The starting design is an antibody Fv that sits across a patch of strands and neighbouring loops on bacterial L-ectoine synthase.

Target: MIVRNLEECRKTDRLVKAENGNWDSTRLSLVDDGGNCSFHITRIFEGTETHIHYKHHFEAVYCIEGEGEVETLADGKIWPIKPGDIYILDQHDDHLLRAKKTLHLACVFTPGLSGKEVHREDGSYAPAE

Starting design: VH: QVQLQESGPGLVKPSETLSLTCTVSGFSEDFYFLHWVRQAPGKGLEWLGVINYDGKEKYNTPFTSRLTISVDTSKNQFSLKLSSVTAADTAVYYCARGFFTSGEHWGQGTLVTVSS VL: EIVLTQSPDFQSVTPKEKVTITCRASQSVDIWLHWYQQKPDQSPKLLIKHVSLLHSGIPSRFSGSGSGTDFTLTINSLEAEDAATYYCQQNSKGPTTFGQGTKLEIK

Predicted structure:
Amino acid sequence: MIVRNLEECRKTDRLVKAENGNWDSTRLSLVDDGGNCSFHITRIFEGTETHIHYKHHFEAVYCIEGEGEVETLADGKIWPIKPGDIYILDQHDDHLLRAKKTLHLACVFTPGLSGKEVHREDGSYAPAE
Amino acid sequence: QVQLQESGPGLVKPSETLSLTCTVSGFSEDFYFLHWVRQAPGKGLEWLGVINYDGKEKYNTPFTSRLTISVDTSKNQFSLKLSSVTAADTAVYYCARGFFTSGEHWGQGTLVTVSS
Amino acid sequence: EIVLTQSPDFQSVTPKEKVTITCRASQSVDIWLHWYQQKPDQSPKLLIKHVSLLHSGIPSRFSGSGSGTDFTLTINSLEAEDAATYYCQQNSKGPTTFGQGTKLEIK
């Protein structure tokens, strides 16, 4: 049994901040916890536009709080995001994430992150192996 | 439909302050960014700065000491003030609005000449 | 500051030709590269955002491609109305910058 608290995790190296200042992510679970996934709480700060392309991971994203939109770069389609919405990157979708009000997102990655990955300029994480 | 209109004096004397207003209409969204861009005669486009809906501004590096961008949201009016102007500041001045950082709507521009 | 260098500076073109304009960035701009058209005595008009996404109302003969530092605007089957100056623009890091422009004229 593993129990972790978000605010306690935010006081540790589980809190990762983007170099561009657009977001932070708190890793509540990682692949070493014994699952095939990792679970993160991510804040996308108000007034930001972020390029994200998870080439090596499937991601499901649930909106807890805030207001924003996702634009898929393959076709330019725009999806409003509000609390209670989930969006699923089932095609490893290359996309833009915009926050009109700071988004608080619950993110599930599979394969899970190890915590050692470097966020690439193209908006991706390197493969776990 | 969104419309932007620049206004202000067409002639400014050297060392004085250039002052322009951009009036935005046909727009009901409270979240936006407004850019100021200029174009000297026969030259390319030069970005001056941006202000967002909550009044936070960012300036191009050469202008940080001379440029002020401000907003009056009650009037949907944006202001540009450029101090200590020289002939090099002669240009057409545009305001442009994007939902984020892209310039999707542009005003028609106003020529400002800096001359004695 | 990121410098954008367009090529060519000027091109005289014949209607129906395929026209290619390039934009090279001094450092990577990822997907934060956009294209504008400016006709004489008019304000700039957004053509393509984020490298390849055609803006609403822009004819499909315009397309964009590229990645990292090297980007291309293509006009398939040029129309007479496409005579204009074209600018690339980046908003990746630091101040927003524009390319120096590429002027297209009809022969």
């Amino acid at each position: 049994m593993i129990v972790r608290n978000l605010e306690e995790c935010r006081k540790t190296d589980r809190l990762v901040k983007a170099e561009n200042g657009n977001w932070d992510s708190t890793r509540l679970s990682l692949v070493d916890d014994g699952g095939n996934c990792s679970f993160h709480i991510t804040r996308i700060f108000e007034g930001t536009e972020t390029h994200i392309h998870y080439k090596h991971h499937f991601e499901a994203v649930y909106c807890i709080e805030g207001e924003g939109e996702v634009e898929t770069l393959a076709d330019g389609k725009i999806w409003p995001i509000k609390p209670g919405d989930i969006y699923i990157l089932d095609q490893h979708d290359d996309h833009l994430l915009r926050a009109k009000k700071t988004l608080h997102l619950a993110c599930v990655f599979t394969p899970g992150l190890s915590g050692k990955e470097v966020h690439r300029e193209d908006g991706s994480y390197a493969p776990a192996e | 439909q969104v419309q932007l209109q620049e206004s202000g004096p067409g002639l400014v004397k050297p060392s004085e302050t250039l002052s322009l207003t951009c009036t935005v209409s046909g727009f009901s969204e409270d979240f936006y960014f407004l850019h100021w861009v200029r174009q000297a005669p026969g030259k390319g486009l030069e970005w001056l700065g941006v202000i967002n809906y909550d009044g936070k501004e960012k300036y191009n590096t050469p202008f940080t000491s001379r440029l002020t961008i401000s907003v009056d949201t009650s009037k949907n009016q944006f202001s540009l003030k450029l101090s200590s102007v020289t002939a090099a500041d002669t240009a057409v001045y545009y305001c442009a609005r994007g939902f984020f950082t892209s310039g999707e709507h542009w005003g028609q521009g106003t020529l400002v000449t800096v001359s004695s | 500051e990121i410098v954008l260098t367009q090529s060519p500076d000027f091109q005289s073109v014949t209607p129906k030709e395929k026209v290619t304009i390039t934009c090279r960035a001094s450092q990577s701009v990822d997907i934060w590269l956009h294209w504008y058209q400016q006709k004489p005595d008019q304000s700039p008009k957004l053509l393509i955002k984020h490298v390849s996404l055609l803006h609403s109302g822009i004819p499909s003969r315009f397309s964009g491609s590229g990645s990292g530092t090297d980007f291309t605007l293509t006009i398939n089957s040029l129309e007479a109305e496409d005579a204009a100056t074209y600018y690339c623009q980046q908003n990746s890091k630091g101040p927003t910058t524009f390319g120096q422009g590429t002027k297209l004229e009809i022969k």

Binder residues carry a VH or VL prefix and are numbered sequentially along each chain; unprefixed residues are the target's. VH F100 and VL W32 occupy the centre of the interface, around E49, with charged and polar contacts farther out. Every structure and outcome here comes from computational prediction, not laboratory measurement. The starting design is our first reference.

## VH 100 and VL 50

The first variant changes F to Q at VH position 100, which rests on G47, T48, E49 and R98, and H to D at VL position 50, which touches L73 and L96. It should bind far less tightly than the reference. No reliable pose emerges, though losing two central rings is a plausible cause.

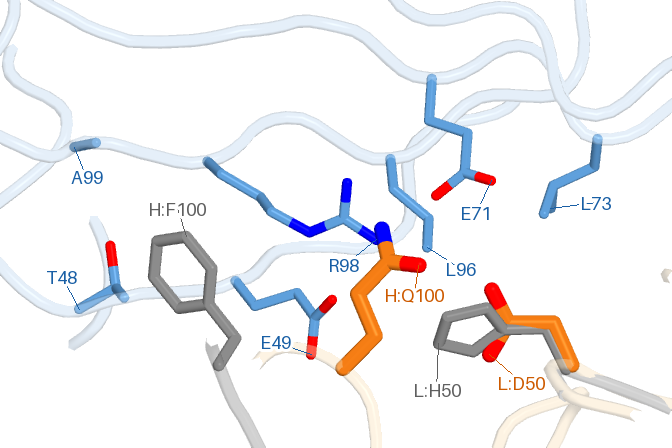
VH F100Q and VL H50D overlaid on the reference pose near E49, L96 and R98, with old side chains gray, new ones orange and target residues blue. These views use one predicted model apiece and draw its polar contacts as dashes; the description keeps to bonds found in a majority of the models.

## VH 101

Changing T to Q at VH position 101 replaces a hydrogen-bond partner of E49. The predicted result is no net effect, so the reference stays. Glutamine makes no lasting contact, suggesting that the bond is dispensable.

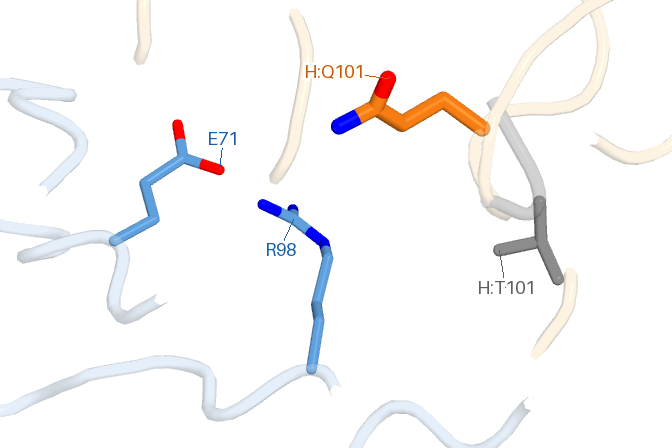
VH T101Q near E71 and R98, with the reference overlaid on the new pose.

## VH 29 and 99, VL 31 and 49

VH takes E to L at position 29 and F to M at 99; VL takes I to F at 31 and K to R at 49. The charged originals form salt bridges with K100 and E71, respectively; VH F99 touches E69 and K100, and VL I31 touches H51 and L96. Predicted engagement falls sharply. Without a dependable pose, no single mutation can be blamed.

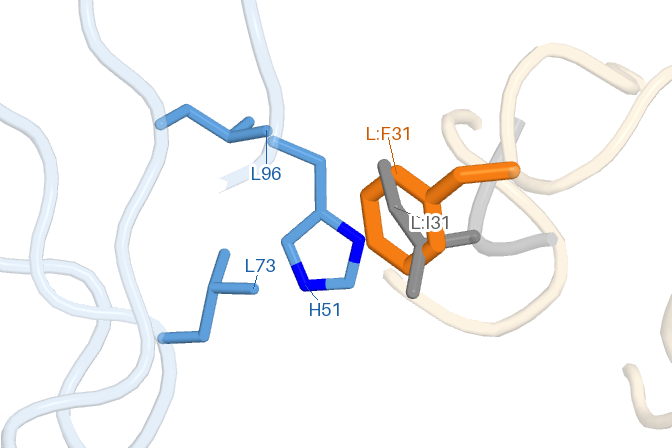
VL I31F beside H51, L73 and L96.

## VH 53 and VL 28

Y to S at VH position 53 and S to R at VL position 28 replace residues hydrogen-bonded to E46 and E121, respectively. This variant should bind less tightly. Neither replacement holds a contact, and VL D30 stops packing against H51; any of these losses could contribute.

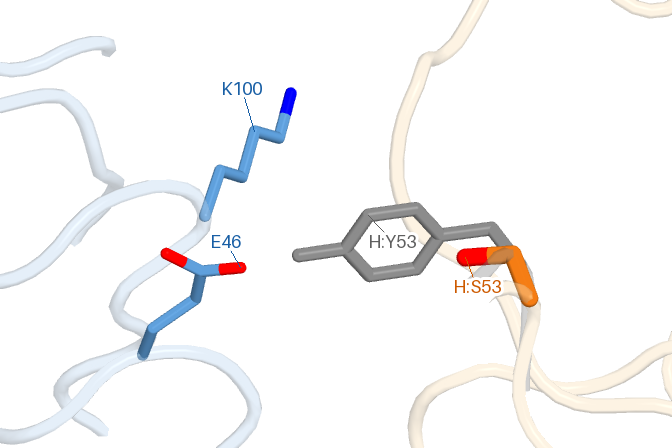
VH Y53S near E46 and K100.

## VH 103

Next comes G to I at VH position 103, a CDR-H3 residue with no stable target contact. Modelled binding improves, making this the reference. Isoleucine also stays off the target, but VL H50 gains a hydrogen bond to E49 and VL L53 reaches E71. Replacing flexible glycine may steady the loop and its neighbours.

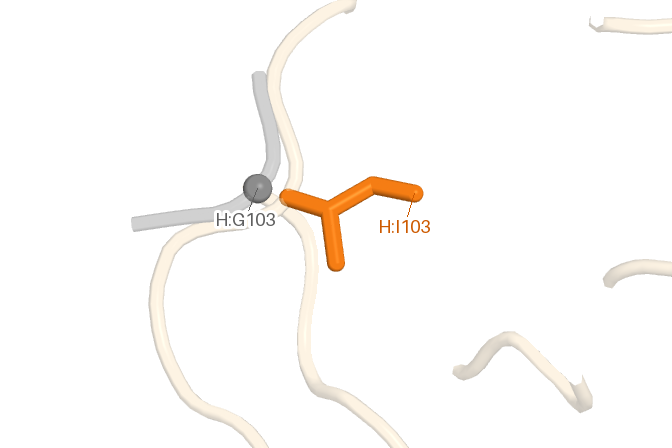
VH G103I, with no target residue close enough to draw.

## VH 33 and VL 53

F to L at VH position 33, which grazes G47, accompanies L to F at VL position 53, which lies against E71, L73 and G76. Expected engagement is reduced. VH L33 loses contact, VL F53 keeps only L73, and VH Y53 loses its bond to E46, suggesting a poorer fit on both chains.

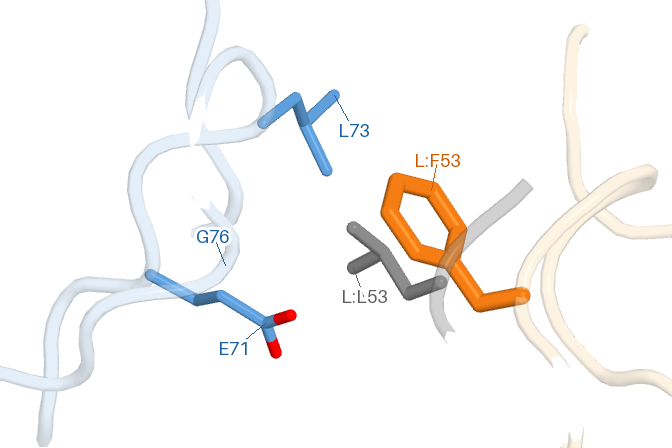
VL L53F beside E71, L73 and G76.

## VH 99 and 104

VH changes F to Y at position 99, which touches E69, R98 and K100, and E to D at noncontacting position 104. The variant should bind more tightly and becomes the reference. Tyrosine keeps a ring against E69 and K100 and hydrogen-bonds to both. That may explain the gain, although VH D104, still without contacts, could help indirectly.

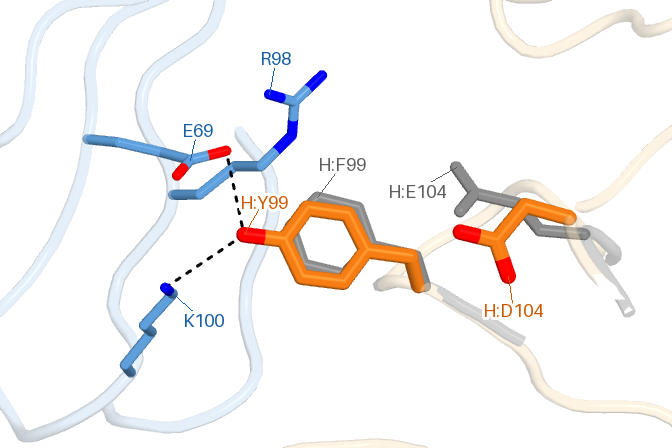
VH F99Y and E104D, shown with E69, R98 and K100.

## VH 52 and VL 32

N to L at noncontacting VH position 52 joins W to F at VL position 32, which covers E49, T50, H51 and L96. Predicted binding strengthens, and both carry forward. The smaller ring keeps those partners, while leucine finds none. VL I31 now packs against L73 and VL H50 against E49, though VH T101 loses a backbone bond to E49. Perhaps the smaller ring lets its neighbours settle closer.

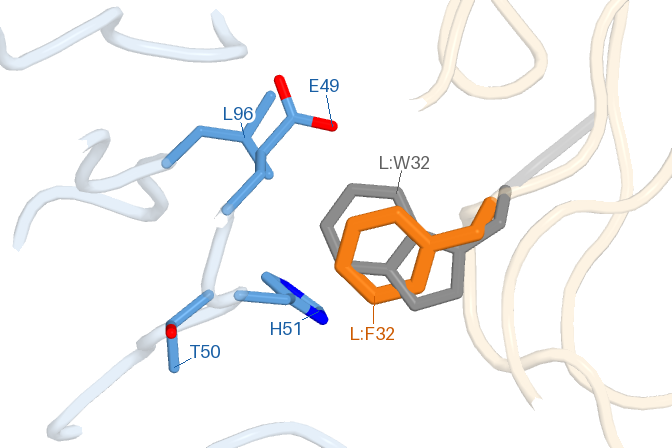
VL W32F against E49, T50, H51 and L96.

## VH 33 and 100, VL 32 and 53

VH takes F to Y at position 33, against G47, and F to I at central position 100. VL takes F to I at central position 32 and L to I at 53, against E71 and L73. Computed engagement drops greatly. VH Y33 retains G47, but VH I100 loses G47, A99 and K100, VL I32 keeps only E49, and VL I53 merely brushes its partners. Isoleucine probably cannot cover this surface as the rings do.

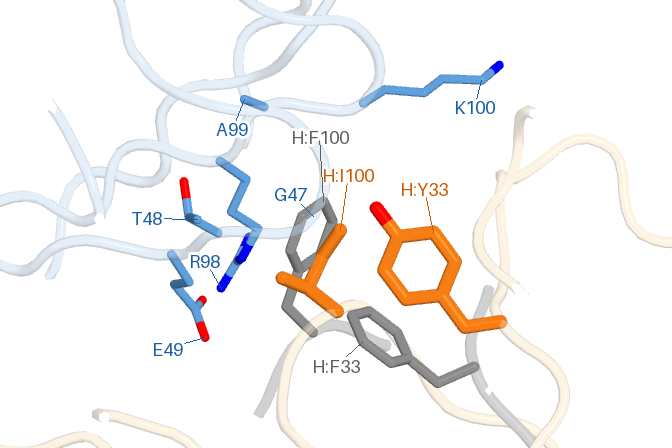
VH F100I and F33Y near G47, E49, R98 and K100.

## VH 31 and 99, VL 32 and 53

VH changes F to N at position 31 and Y to H at 99, residues that together touch G47, E69 and K100. VL changes F to Y at 32, over E49 to H51 and L96, and L to Y at 53, against E71 and L73. The variant should bind far less tightly. Both new tyrosines hydrogen-bond to target backbone, but packing thins, VH 99 loses its hydrogen bonds, and VL K49 loses its salt bridge to E71. The new bonds apparently cannot compensate.

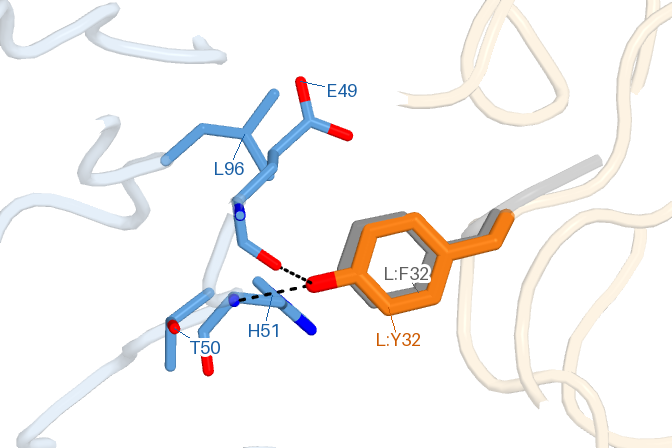
VL F32Y beside E49, T50, H51 and L96.

## VH 34 and 54, VL 53 and 92

VH takes L to I at position 34 and D to S at 54; VL takes L to K at 53 and S to W at 92. Beforehand, VH D54 faces the like-charged E46, VL L53 touches E71 and L73, and the others lack stable contacts. Predicted engagement improves, giving a new reference.

VH S54 hydrogen-bonds to E46, VL K53 forms a salt bridge with E71, and VL W92 lies against E19 and N20. VH I34 stays off the target. Neighbours gain contacts with E46 and E19, while a few others disappear, including VH Y99's bond to K100. Better charge matching and a wider footprint are likely contributors, but no mutation is isolated.

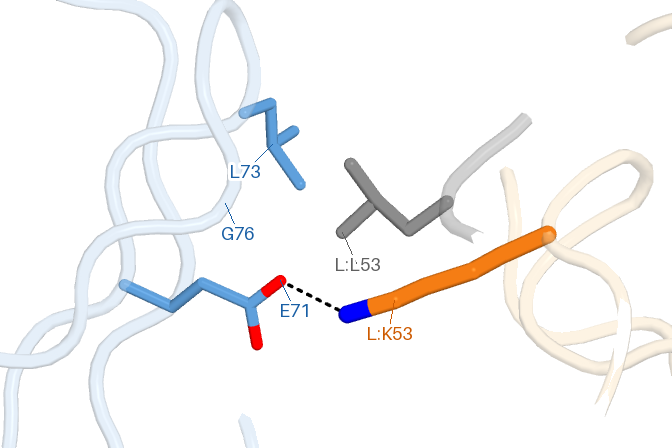
VL L53K near E71, L73 and G76.

## VH 56, VL 30, 32 and 53

K to L at VH position 56 replaces a partner of E46's backbone. VL changes D to S at 30, bonded to H51, F to I at central position 32, and K to R at 53, paired with E71. No net change in binding is expected, and the reference stands. Leucine packs against E46, serine and arginine preserve the polar bonds, and isoleucine only skims the surface. The contacts do not explain why that loss is tolerated.

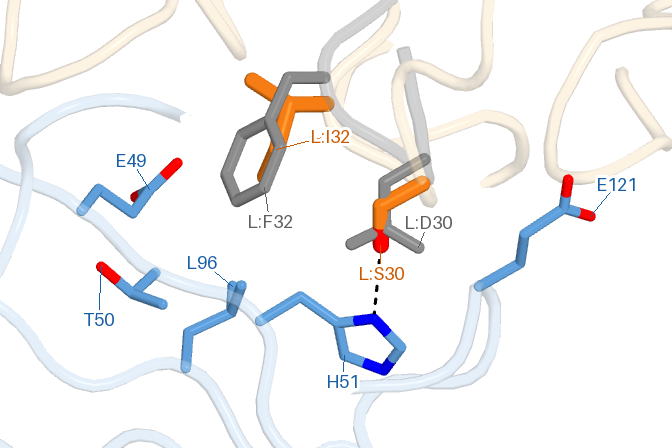
VL F32I and D30S near E49, H51, L96 and E121.

## VH 31

F to Y at VH position 31 adds a hydroxyl to a ring resting on K100. The variant should bind about as well as the reference and is not kept. The ring still meets K100, which may suffice despite VH L52 and VH K56 losing contact with E46.

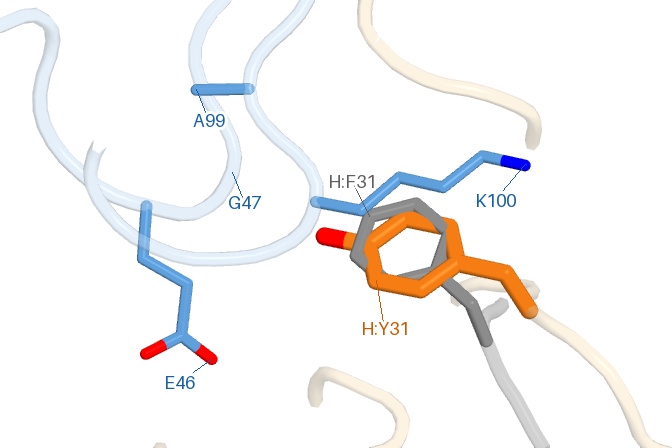
VH F31Y near E46, G47, A99 and K100.

## VH 99

Y to D at VH position 99 removes a side chain that packs and hydrogen-bonds with E69. Predicted binding hardly changes, so tyrosine stays. Aspartate makes no stable contact, suggesting that this reference does not depend on the ring.

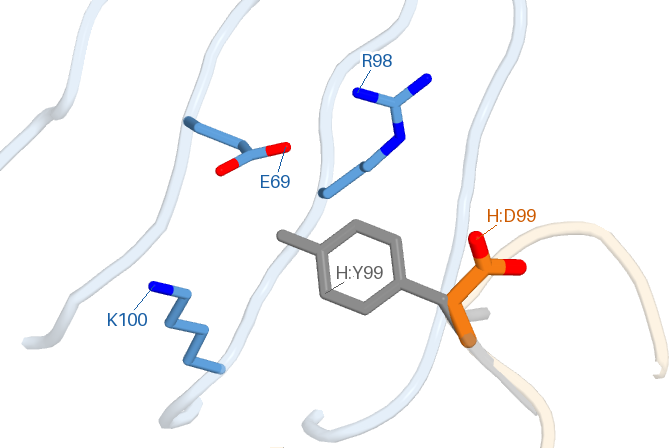
VH Y99D near E69, R98 and K100.

## VL 53

K to R at VL position 53 now alters E71's salt-bridge partner alone. Modelled engagement is comparable, and lysine stays. Arginine keeps the bridge and touches L73, a gain perhaps offset by its closeness to positive R98.

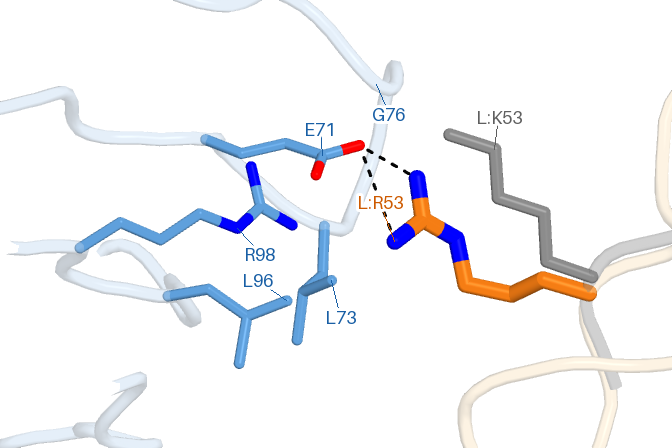
VL K53R beside E71, L73 and R98.

## VH 29 and VL 30

E to S at VH position 29, now without a stable contact, accompanies D to S at VL position 30, bonded to H51. The variant should bind as well as the reference, which is retained. VH S29 remains uninvolved and VL S30 only grazes H51 and E121; a new bond from VL S28 to E121 may compensate.

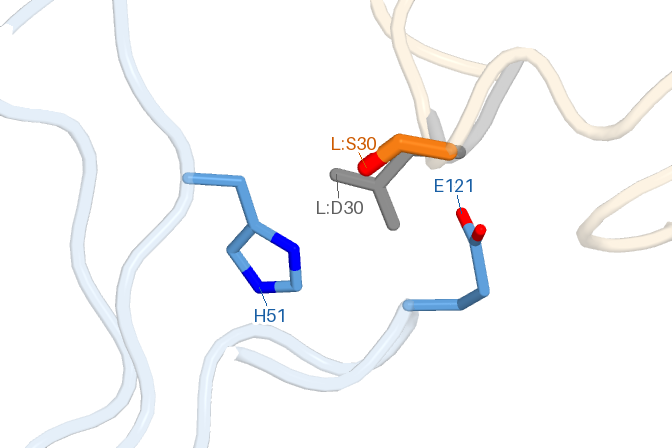
VL D30S near H51 and E121.

## What this target wants

The best design combines VH L34I, N52L, D54S, F99Y, G103I and E104D with VL W32F, L53K and S92W. It is predicted to bind far better than the start.

Final design: VH: QVQLQESGPGLVKPSETLSLTCTVSGFSEDFYFIHWVRQAPGKGLEWLGVILYSGKEKYNTPFTSRLTISVDTSKNQFSLKLSSVTAADTAVYYCARGYFTSIDHWGQGTLVTVSS VL: EIVLTQSPDFQSVTPKEKVTITCRASQSVDIFLHWYQQKPDQSPKLLIKHVSKLHSGIPSRFSGSGSGTDFTLTINSLEAEDAATYYCQQNWKGPTTFGQGTKLEIK

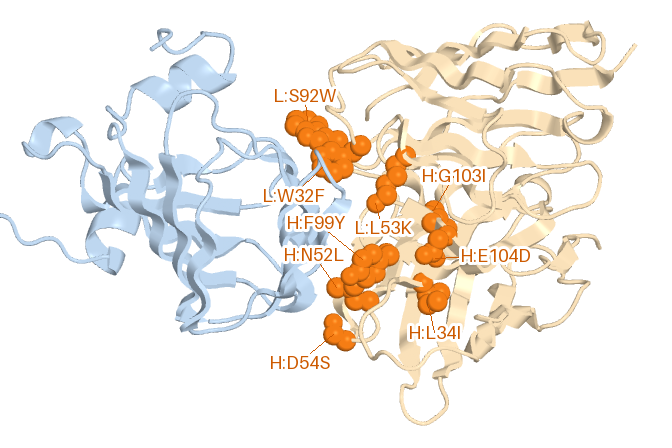
The final complex, with the target pale blue, the binder pale orange and mutated side chains as orange spheres.

The predictions favor a core of rings: VH F100 spanning G47 to E49 and R98 to K100, with VL F32 and VL H50 around E49 and L96. At the acidic edges, they favor a small, neutral hydrogen-bonding residue at VH 54 by E46, a positive charge at VL 53 by E71, and tryptophan at VL 92 against E19 and N20, although these arrived together. Isoleucine at VH 103 is the only mutation predicted to help on its own, apparently indirectly.

VH 29, 31, 99 and 101 and VL 30 tolerate some substitutions, as does VL 32 in one combination. The predictions argue against removing the VH F100 ring, placing an aromatic at VL 53, or trading broad packing for hydrogen bonds, with the caveat that each warning comes from variants carrying several mutations.